# Mutations in a nanobody directed at a bacterial PIN domain-containing protein

The starting nanobody covers a largely helical surface of a bacterial PIN domain-containing protein, where exposed hydrophobic side chains lie beside acidic and polar ones. Every structure and binding outcome described here is computed, and none comes from measurement.

Target sequence: MLIYLDMCCFNRPFDDQSQLLVHLQTQAKLFVQENIKTGQFTLIWSAILDLENTANPDRERTKAIAEWRMFATHDVSVTEQVEALADTLQTIGIKSMDALHLACAISAGATYFLTTDKGILRKMTQDQRIRVLDPIAFLSEYRGTDDENGS

Starting nanobody: EVQLLESGGGEVQPGGSLRLSCAASGFTLSNEIMSWYRQAPGKQREWVSTILSRKFIFYAESVKGRFTISRDNAKNTLYLQMSSLRAEDTAVYYCAKLRTGRGEVPVLGTAEFYWGQGTLVTVKP

Backbone model:
């Protein structure tokens, strides 16, 4: 199972946990990261994650996030094909940086793109190339699929 | 072999303009993801702008509308045009190349960026 985590997912544990939704999304994302460490899930990394993470001045946060690169089995470069795909994603209203993240994930063959950005979630609901989910929705789908298949 | 040399820094009055240059050698600048960063005395390094291509250009909110990143492929040079300068823009400005560019496979455990030596911009109080 190939998973791409958006930068907002990586940042969620550092956000105000007193908000219930933020706390639940954090717990769901931490479950995903634990299964990456155990090898149950495969992490996709990209040049765009490096770019966005390095732009954050919070060095403790950015150092902690950057350590996850070592768990990735795929590291996506921004090719002309990735740029062209990002350009088409912008035509449906996806912002430039988000479009680059999505294009990297699609180009790498990611099964899931996990994000907490409501705009991305809404605009990508029906995309046939990749499943774009909030971490909570991902856990619900993963557990439901596991139950239905007689795991 | 990758070398980045910034120039064009100096003293300027508030509201003034400067154009920074970054001469690149050892690689073709138009094939890479290029950024400007800055560091004020006693502060953490701050991202300013990134150019990936003509269609993908990004700015920090603090400089949006005042700074313009560009490049000249014939001269293999990155630029930062700064206008409406403020005291808080005083910093050493660095040119940066992302190690994993367009089409490169990254090497795990290496630094993500190549950095220049910087050029000082001082906006007088």
């Amino acid at each position: 199972m190939l998973i791409y985590l958006d930068m907002c997912c990586f940042n969620r544990p550092f956000d105000d946990q007193s908000q219930l939704l933020v706390h639940l999304q954090t717990q769901a994302k931490l479950f995903v990261q634990e299964n990456i460490k155990t090898g149950q899930f495969t992490l996709i990394w990209s040049a765009i994650l490096d770019l966005e993470n390095t732009a954050n001045p919070d060095r403790e946060r950015t150092k902690a996030i950057a350590e996850w690169r070592m768990f990735a089995t795929h590291d996506v470069s921004v090719t002309e094909q990735v740029e062209a795909l990002a350009d088409t994603l912008q035509t449906i209203g996806i912002k430039s940086m988000d479009a680059l993240h999505l294009a990297c994930a699609i180009s790498a063959g990611a099964t899931y793109f996990l994000t907490t950005d409501k705009g991305i979630l809404r605009k990508m609901t029906q995309d046939q190339r990749i499943r774009v989910l909030d971490p909570i929705a991902f856990l619900s789908e993963y557990r439901g699929t596991d139950d239905e298949n007689g795991s | 072999e990758v070398q980045l040399l910034e120039s064009g820094g100096g003293e300027v009055q508030p509201g003034g303009s400067l154009r920074l240059s970054c001469a690149a050698s050892g690689f073709t600048l138009s094939n890479e993801i290029m950024s400007w960063y800055r560091q004020a005395p006693g502060k953490q390094r701050e991202w300013v702008s990134t150019i990936l291509s003509r269609k993908f250009i990004f700015y920090a909110e603090s400089v949006k509308g005042r700074f313009t990143i560009s490049r000249d492929n014939a001269k293999n040079t990155l630029y930062l045009q700064m206008s409406s300068l403020r005291a808080e823009d005083t910093a050493v400005y660095y040119c940066a190349k992302l190690r994993t560019g367009r089409g490169e496979v990254p090497v795990l455990g290496t630094a993500e960026f190549y950095w220049g030596q910087g050029t000082l911009v001082t906006v007088k109080p």

Numbering is sequential along each chain and follows no antibody scheme. In the nanobody's CDR2, Leu52, Phe56 and Phe58 cover a target patch that includes Val78, Ala86, Met97 and Leu100, while Ser53 and Lys55 engage target Glu83 and Asp87. Nanobody Ile33, Tyr37, Trp47, Thr50 and Phe113 line the target helix bearing Leu51, Thr54 and Ala55. All mutations are in the nanobody, and each trial is built on and compared with the incumbent, the leading design at that point.

## Trial 1: Arg102Glu and Phe113Ile

Arg102Glu with Phe113Ile scores below the starting design. In CDR3, Glu102 grazes target Asp75 and Ser77, where arginine has no lasting partner, and Ile113 keeps the contact with target Thr54. An acid near Asp75 or the loss of the aromatic ring could be responsible.

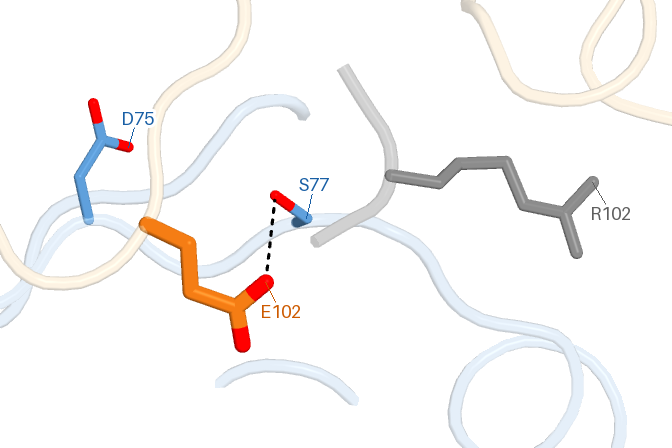
Arg102Glu near target Asp75 and Ser77, with the old binder overlaid on the new pose, the old side chain gray, the new one orange and target residues blue. These views use one predicted model apiece and draw its polar contacts as dashes; the text goes by what most predictions agree on, which may be fewer bonds.

## Trial 2: Leu98Phe, Pro106Glu and Phe113Trp

The calculation disfavors the CDR3 set Leu98Phe, Pro106Glu and Phe113Trp. Phe98 meets target Asp50 more fully than leucine does, but Glu106 loses a faint contact with target Arg69, and Trp113 only skims target Thr54. Larger rings may fit this helix poorly, although no mutation is isolated.

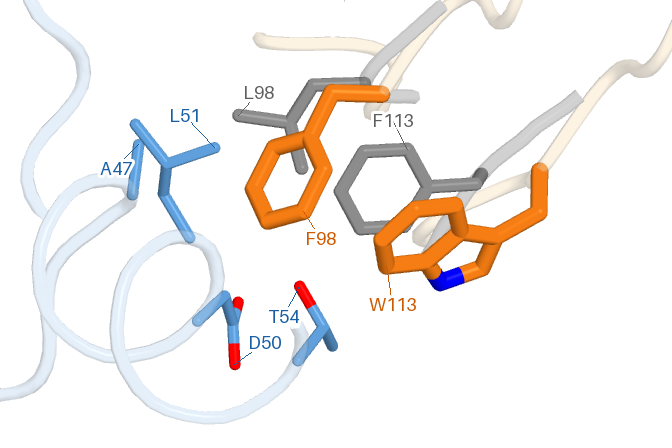
Leu98Phe and Phe113Trp beside target Ala47, Asp50, Leu51 and Thr54.

## Trial 3: Phe56Tyr

Phe56Tyr scores above the starting design and becomes the incumbent. The CDR2 ring still rests against target Ala86, Ser96 and Leu100, and the residue now hydrogen-bonds to target Gln90 and to both the side chain and backbone of Asp87. Tyrosine appears to suit this boundary, its ring covering the nonpolar surface while its hydroxyl reaches the polar rim.

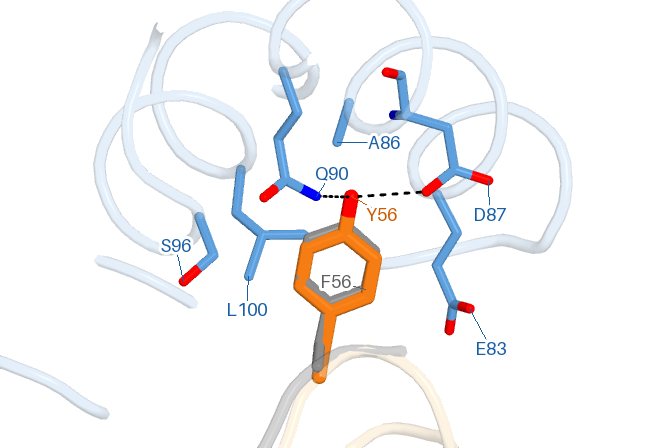
Phe56Tyr among target Glu83, Ala86, Asp87, Gln90, Ser96 and Leu100.

## Trial 4: Thr110Tyr and Glu112Ala

Thr110Tyr with Glu112Ala scores level with the incumbent and is not kept. In CDR3, Tyr110 gains a glancing contact with target Arg69. Ala112 removes a negative charge near target Asp50 but also gives up packing against it, so the effects may cancel.

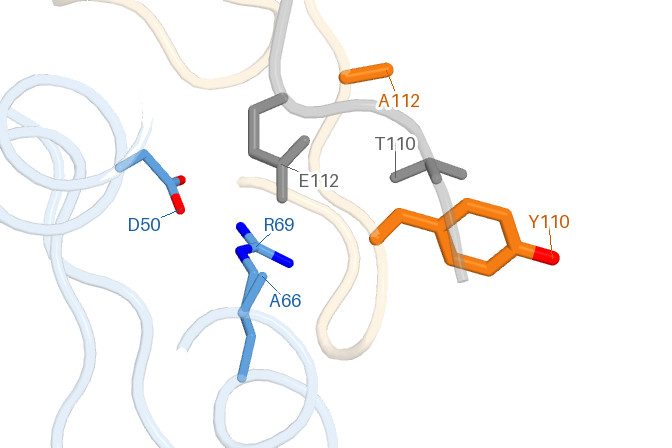
Thr110Tyr and Glu112Ala with target Asp50, Ala66 and Arg69.

## Trial 5: Val105Thr

Val105Thr is predicted to be harmless but brings no gain, and the incumbent stands. Neither of these similarly shaped CDR3 residues holds a consistent target contact. Neighboring Pro106 settles against target Arg69 without evident benefit.

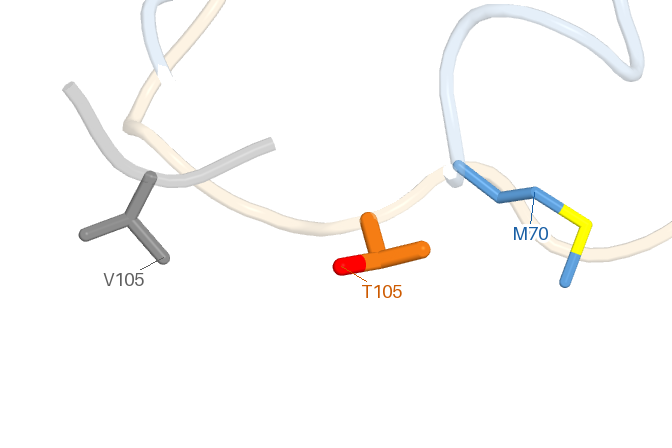
Val105Thr and target Met70, with the old binder overlaid on the new pose.

## Trial 6: Ile33Phe

Ile33Phe is inferior by the score. In the incumbent, this CDR1 isoleucine lies against target Val78. Phenylalanine also reaches target Ala47 and Ile48, but nanobody Leu52 loses its own contact with Val78, suggesting that the ring crowds an already occupied patch.

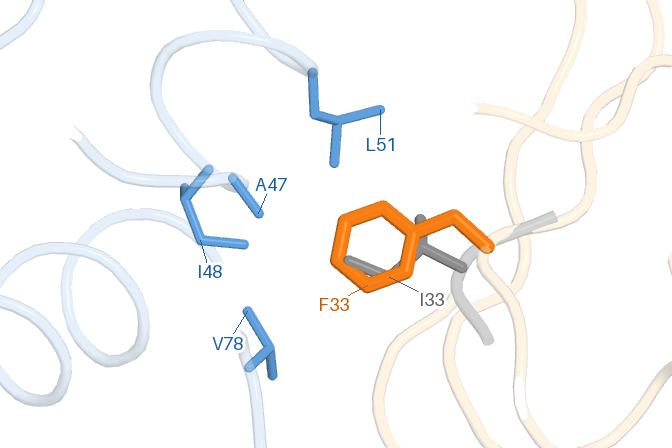
Ile33Phe beside target Ala47, Ile48, Leu51 and Val78.

## Trial 7: Leu98Val and Glu112Asn

Leu98Val with Glu112Asn is expected to give a weaker binder. The shorter Val98 no longer reaches target Ala47, and Asn112 loses both the packing and the charge repulsion at target Asp50. Lost CDR3 packing is a plausible cause, though the share of each mutation is unresolved.

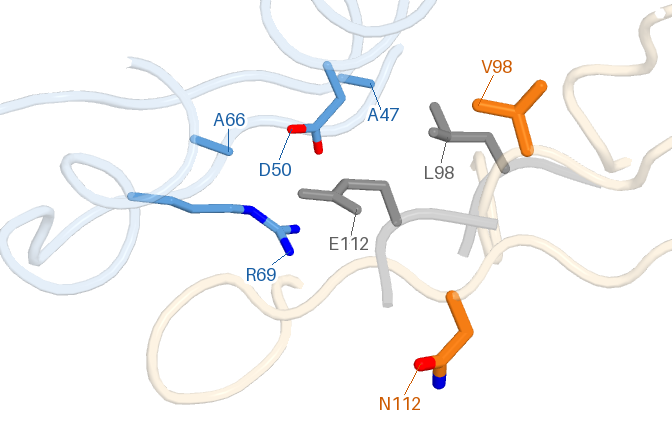
Leu98Val and Glu112Asn with target Ala47, Asp50, Ala66 and Arg69.

## Trial 8: Thr50Met and Pro106Arg

Thr50Met with Pro106Arg scores far below the incumbent. Met50 in CDR2 retains the contact with target Leu51. Where proline only brushes target Asp75, Arg106 forms salt bridges with target Asp50 and Asp75 but also approaches the positive Arg69. That repulsion, the loss of proline's rigidity or the added bulk at position 50 may outweigh the bridges.

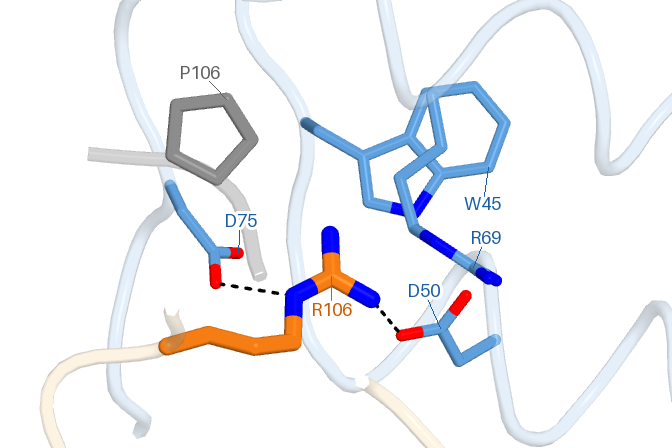
Pro106Arg near target Trp45, Asp50, Arg69 and Asp75, with the old binder overlaid on the new pose.

## Trial 9: Ile33Trp, Val107Tyr and Glu112Arg

Together, Ile33Trp, Val107Tyr and Glu112Arg are predicted to be harmful. Trp33 adds target Ala47 and Ile48 to its contacts, as Phe33 does, and position 107 remains unengaged. Arg112 pairs with target Asp50 and Asp75 while lying close to Arg69. The pose shifts, and nanobody Gln44 hydrogen-bonds to target Arg59. Crowding at position 33 would agree with trial 6, but charge repulsion may also contribute.

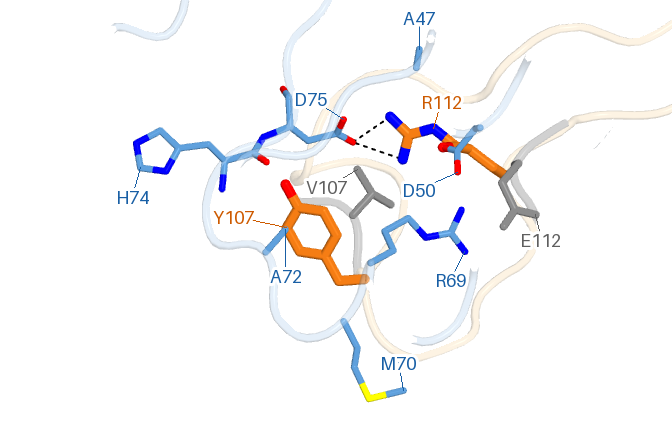
Glu112Arg and Val107Tyr with target residues including Asp50, Arg69, Met70 and Asp75.

## Trial 10: Gly103Arg

Gly103Arg leaves the score essentially unchanged and is not adopted. This CDR3 glycine makes only marginal contact with target Asp75, and arginine finds no stable partner, so little seems to be at stake here in the present pose.

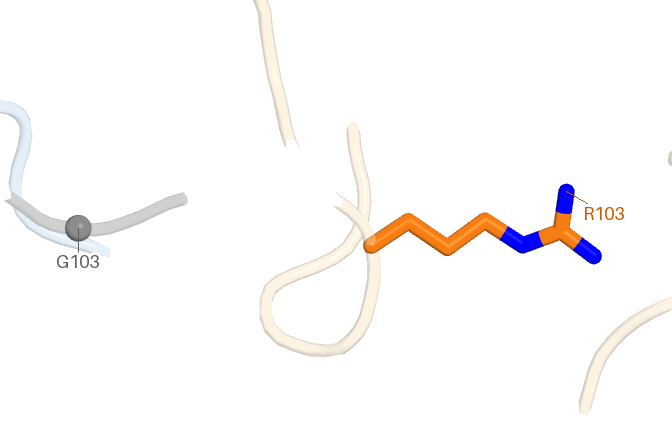
Gly103Arg, with the old binder overlaid on the new pose and no target residue near enough to draw.

## Trial 11: Leu52Ile and Val105Thr

Leu52Ile with Val105Thr is favored by the calculation, and both are carried forward. Ile52 lies against target Val78 as leucine does, Thr105 stays unengaged, and framework Tyr37 loses a hydrogen bond to target Thr54. Because Val105Thr alone is neutral in trial 5, Leu52Ile is the likelier source of the gain. The contacts do not show why.

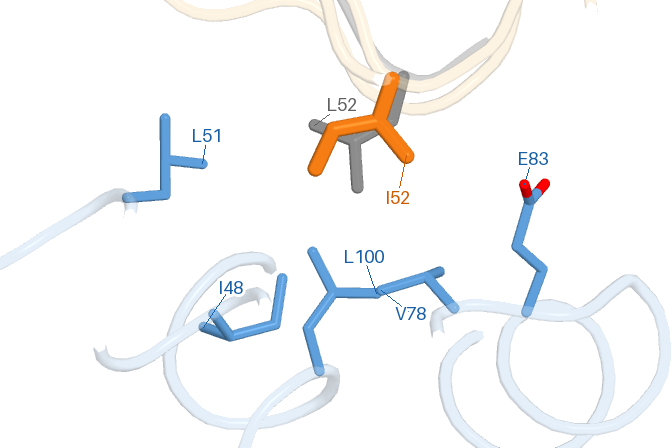
Leu52Ile among target Ile48, Leu51, Val78, Glu83 and Leu100.

## Trial 12: Ile33Phe, Tyr56Phe and Phe113Ile

The design with Ile33Phe, Tyr56Phe and Phe113Ile is far inferior by the score. Phe56 forfeits the hydrogen bonds to target Asp87 and Gln90. Phe33 presses on target Ala47, Ile48, Leu51 and Val78, while nanobody Leu98 trades Ala47 for Leu51. Ile113 still meets target Thr54. Trials 3 and 6 suggest that the mutations at positions 56 and 33 both contribute to the drop.

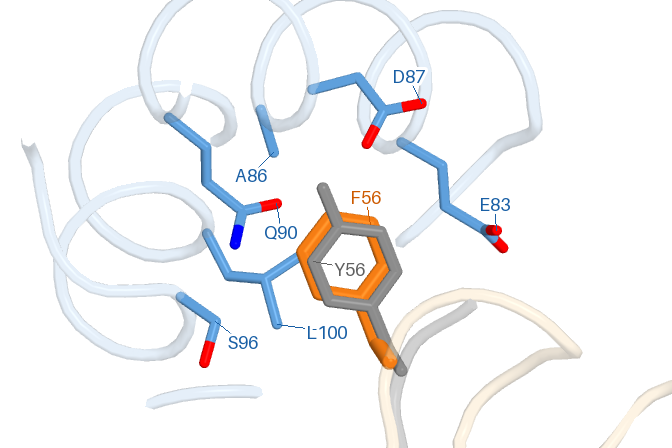
Tyr56Phe among target Glu83, Ala86, Asp87, Gln90, Ser96 and Leu100.

## Trial 13: Glu104Ile, Thr110Pro and Ala111Leu

Glu104Ile, Thr110Pro and Ala111Leu are jointly predicted to be helpful, and all enter the incumbent. None of the replaced CDR3 residues has a persistent target contact. Now Ile104 nestles against target His74, Val76 and Ala108, Leu111 meets target Asp50, and Pro110 lightly touches target Arg69 and Met70.

The pose also shifts. Nanobody Arg99 gains contact with target Ala47 and a salt bridge to Asp50, nanobody Glu112 leaves that aspartate, and Tyr37 regains its hydrogen bond to target Thr54. Hydrophobic anchoring and a stiffer loop may help seat CDR3, but the credit belongs to the set.

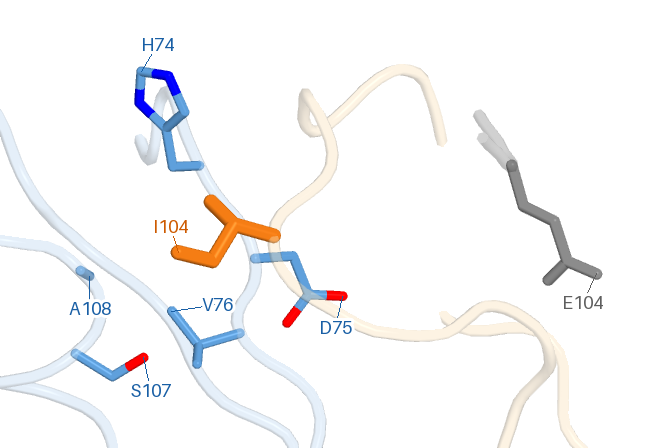
Glu104Ile near target His74, Asp75, Val76, Ser107 and Ala108, with the old binder overlaid on the new pose.

## Trial 14: Phe58Tyr and Pro106Asp

Phe58Tyr with Pro106Asp scores below the new incumbent. Tyr58 preserves the packing with target Ser96, Met97 and Leu100 and adds a hydrogen bond to Ser96. Asp106, like proline, grazes target Thr73, but nanobody Val107 loses its packing and backbone hydrogen bond with that threonine. Removing proline may loosen the loop, and the effect of Tyr58 alone is unknown.

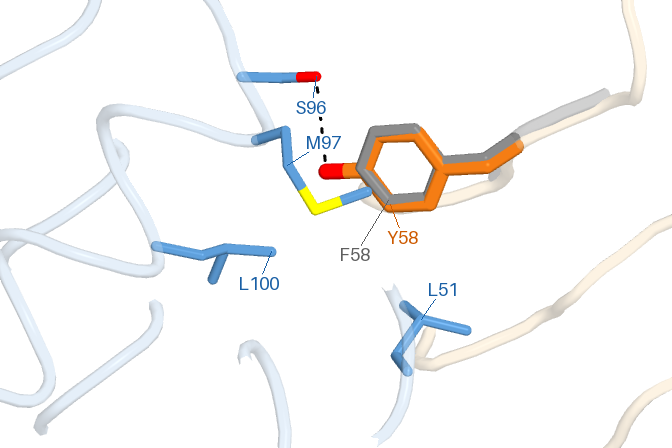
Phe58Tyr beside target Leu51, Ser96, Met97 and Leu100.

## Trial 15: Arg99Gly and Leu111Pro

The calculation is indifferent to Arg99Gly with Leu111Pro, so the incumbent remains. Gly99 gives up salt bridges to target Asp50 and Asp75, a hydrogen bond to Ser77 and contact with Ala47, but escapes the like charge of target Arg69. Pro111 keeps the Asp50 contact and adds Arg69. Elsewhere, nanobody Ile33 and Gly103 gain contacts with target Leu51 and Ser77, while Tyr37 loses its bond to target Thr54. These changes may offset one another.

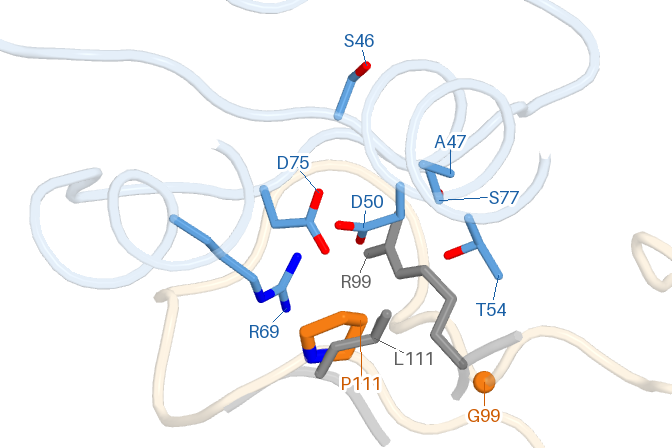
Arg99Gly and Leu111Pro with target residues including Ala47, Asp50, Arg69, Asp75 and Ser77.

## Trial 16: Lys55Arg

Lys55Arg scores on a par with the incumbent and is not retained. Arginine keeps the CDR2 salt bridge to target Asp87, lies against that residue and also pairs with target Glu83. Either positive side chain seems adequate for this acidic edge.

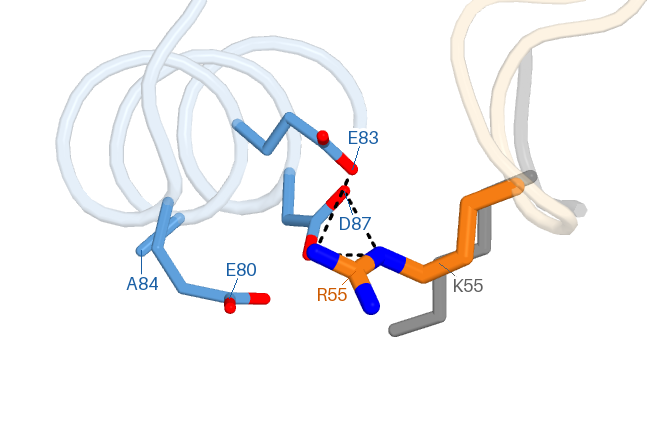
Lys55Arg near target Glu80, Glu83, Ala84 and Asp87.

## Trial 17: Gly103Asn

A weaker binder is expected from Gly103Asn. The incumbent's glycine forms a main-chain hydrogen bond with target Ser77, whereas asparagine only skims target Asp75, Val76 and Ser77. Nanobody Val107 also loses its backbone bond to target Thr73. Glycine probably permits a close approach to the target strand, a role it lacks in trial 10, where arginine is tolerated.

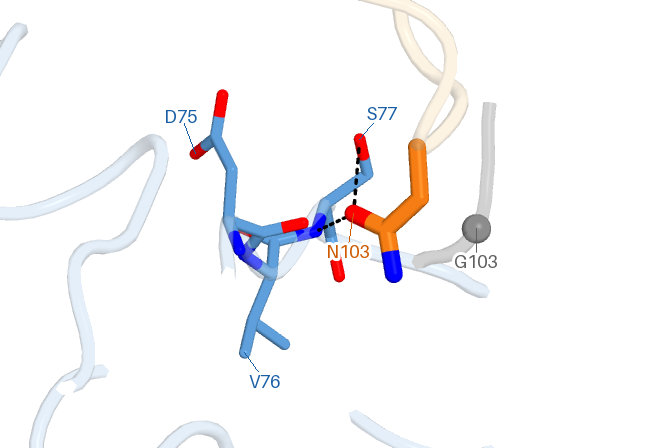
Gly103Asn beside target Asp75, Val76 and Ser77, with the old binder overlaid on the new pose.

## Trial 18: Arg102Asn, Gly103Met and Pro106Tyr

The combination of Arg102Asn, Gly103Met and Pro106Tyr is strongly disfavored by the calculation. Positions 102 and 106 remain peripheral, but Met103 loses the backbone bond to target Ser77. Nanobody Ile104 leaves target Val76 and Ala108, and Val107 leaves target Arg69, while nanobody Leu108 moves onto target Trp45, Arg69 and Asp75. The loop appears to be reseated less favorably, consistent with trial 17, although any of the mutations could contribute.

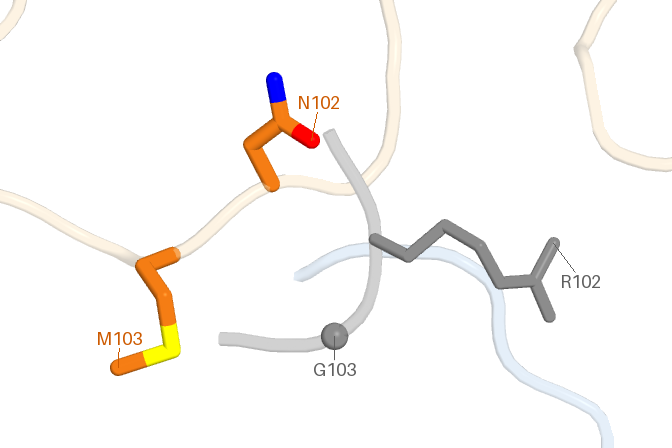
Gly103Met and Arg102Asn, with no target residue near enough to draw.

## The final design and what the predictions favor

The best design overall comes from trial 13 and scores far above the start. It carries Leu52Ile, Phe56Tyr, Glu104Ile, Val105Thr, Thr110Pro and Ala111Leu.

Final nanobody: EVQLLESGGGEVQPGGSLRLSCAASGFTLSNEIMSWYRQAPGKQREWVSTIISRKYIFYAESVKGRFTISRDNAKNTLYLQMSSLRAEDTAVYYCAKLRTGRGITPVLGPLEFYWGQGTLVTVKP

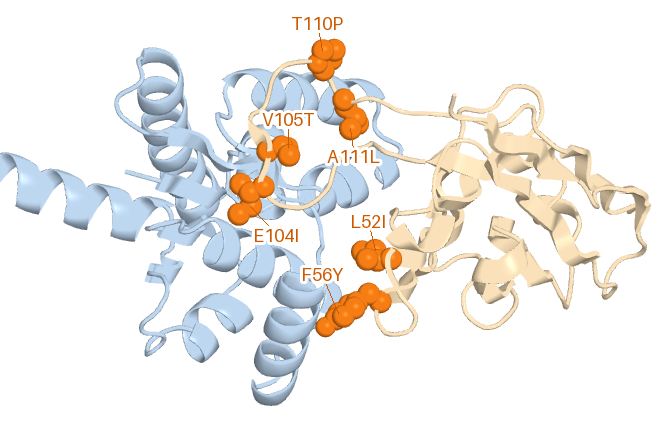
The final complex, with the target pale blue, the binder pale orange and side chains that differ from the start as orange spheres.

The final interface is predicted with confidence and rests mainly on CDR2 and CDR3, supported by framework Tyr37, Gln44 and Trp47. In CDR2, the clearest preference is tyrosine at position 56, which covers target Ala86 and Leu100 while bonding to Asp87 and Gln90. The predictions also appear to favor isoleucine at 52 against target Val78. The favored designs keep Ser53 bonded to target Glu83, a positive side chain at 55 beside target Asp87, and Phe58 over target Met97 and Leu100.

In CDR3, the predictions favor a loop lying along target residues 73 to 77, with the backbones of nanobody Gly103, Thr105 and Val107 bonded to those of target Ser77, Asp75 and Thr73. Nonpolar Ile104, Pro110 and Leu111 are favored as a group. In this arrangement, glycine is best kept at 103, and probably proline at 106, whose replacements all score lower but are tested only in combination.

The predictions argue against large aromatic residues at position 33, removal of the hydroxyl at 56, and mutations that disturb the CDR3 backbone pairing. Extra salt bridges bring no evident predicted gain, particularly at target Asp50 and Asp75, where an incoming arginine also meets target Arg69.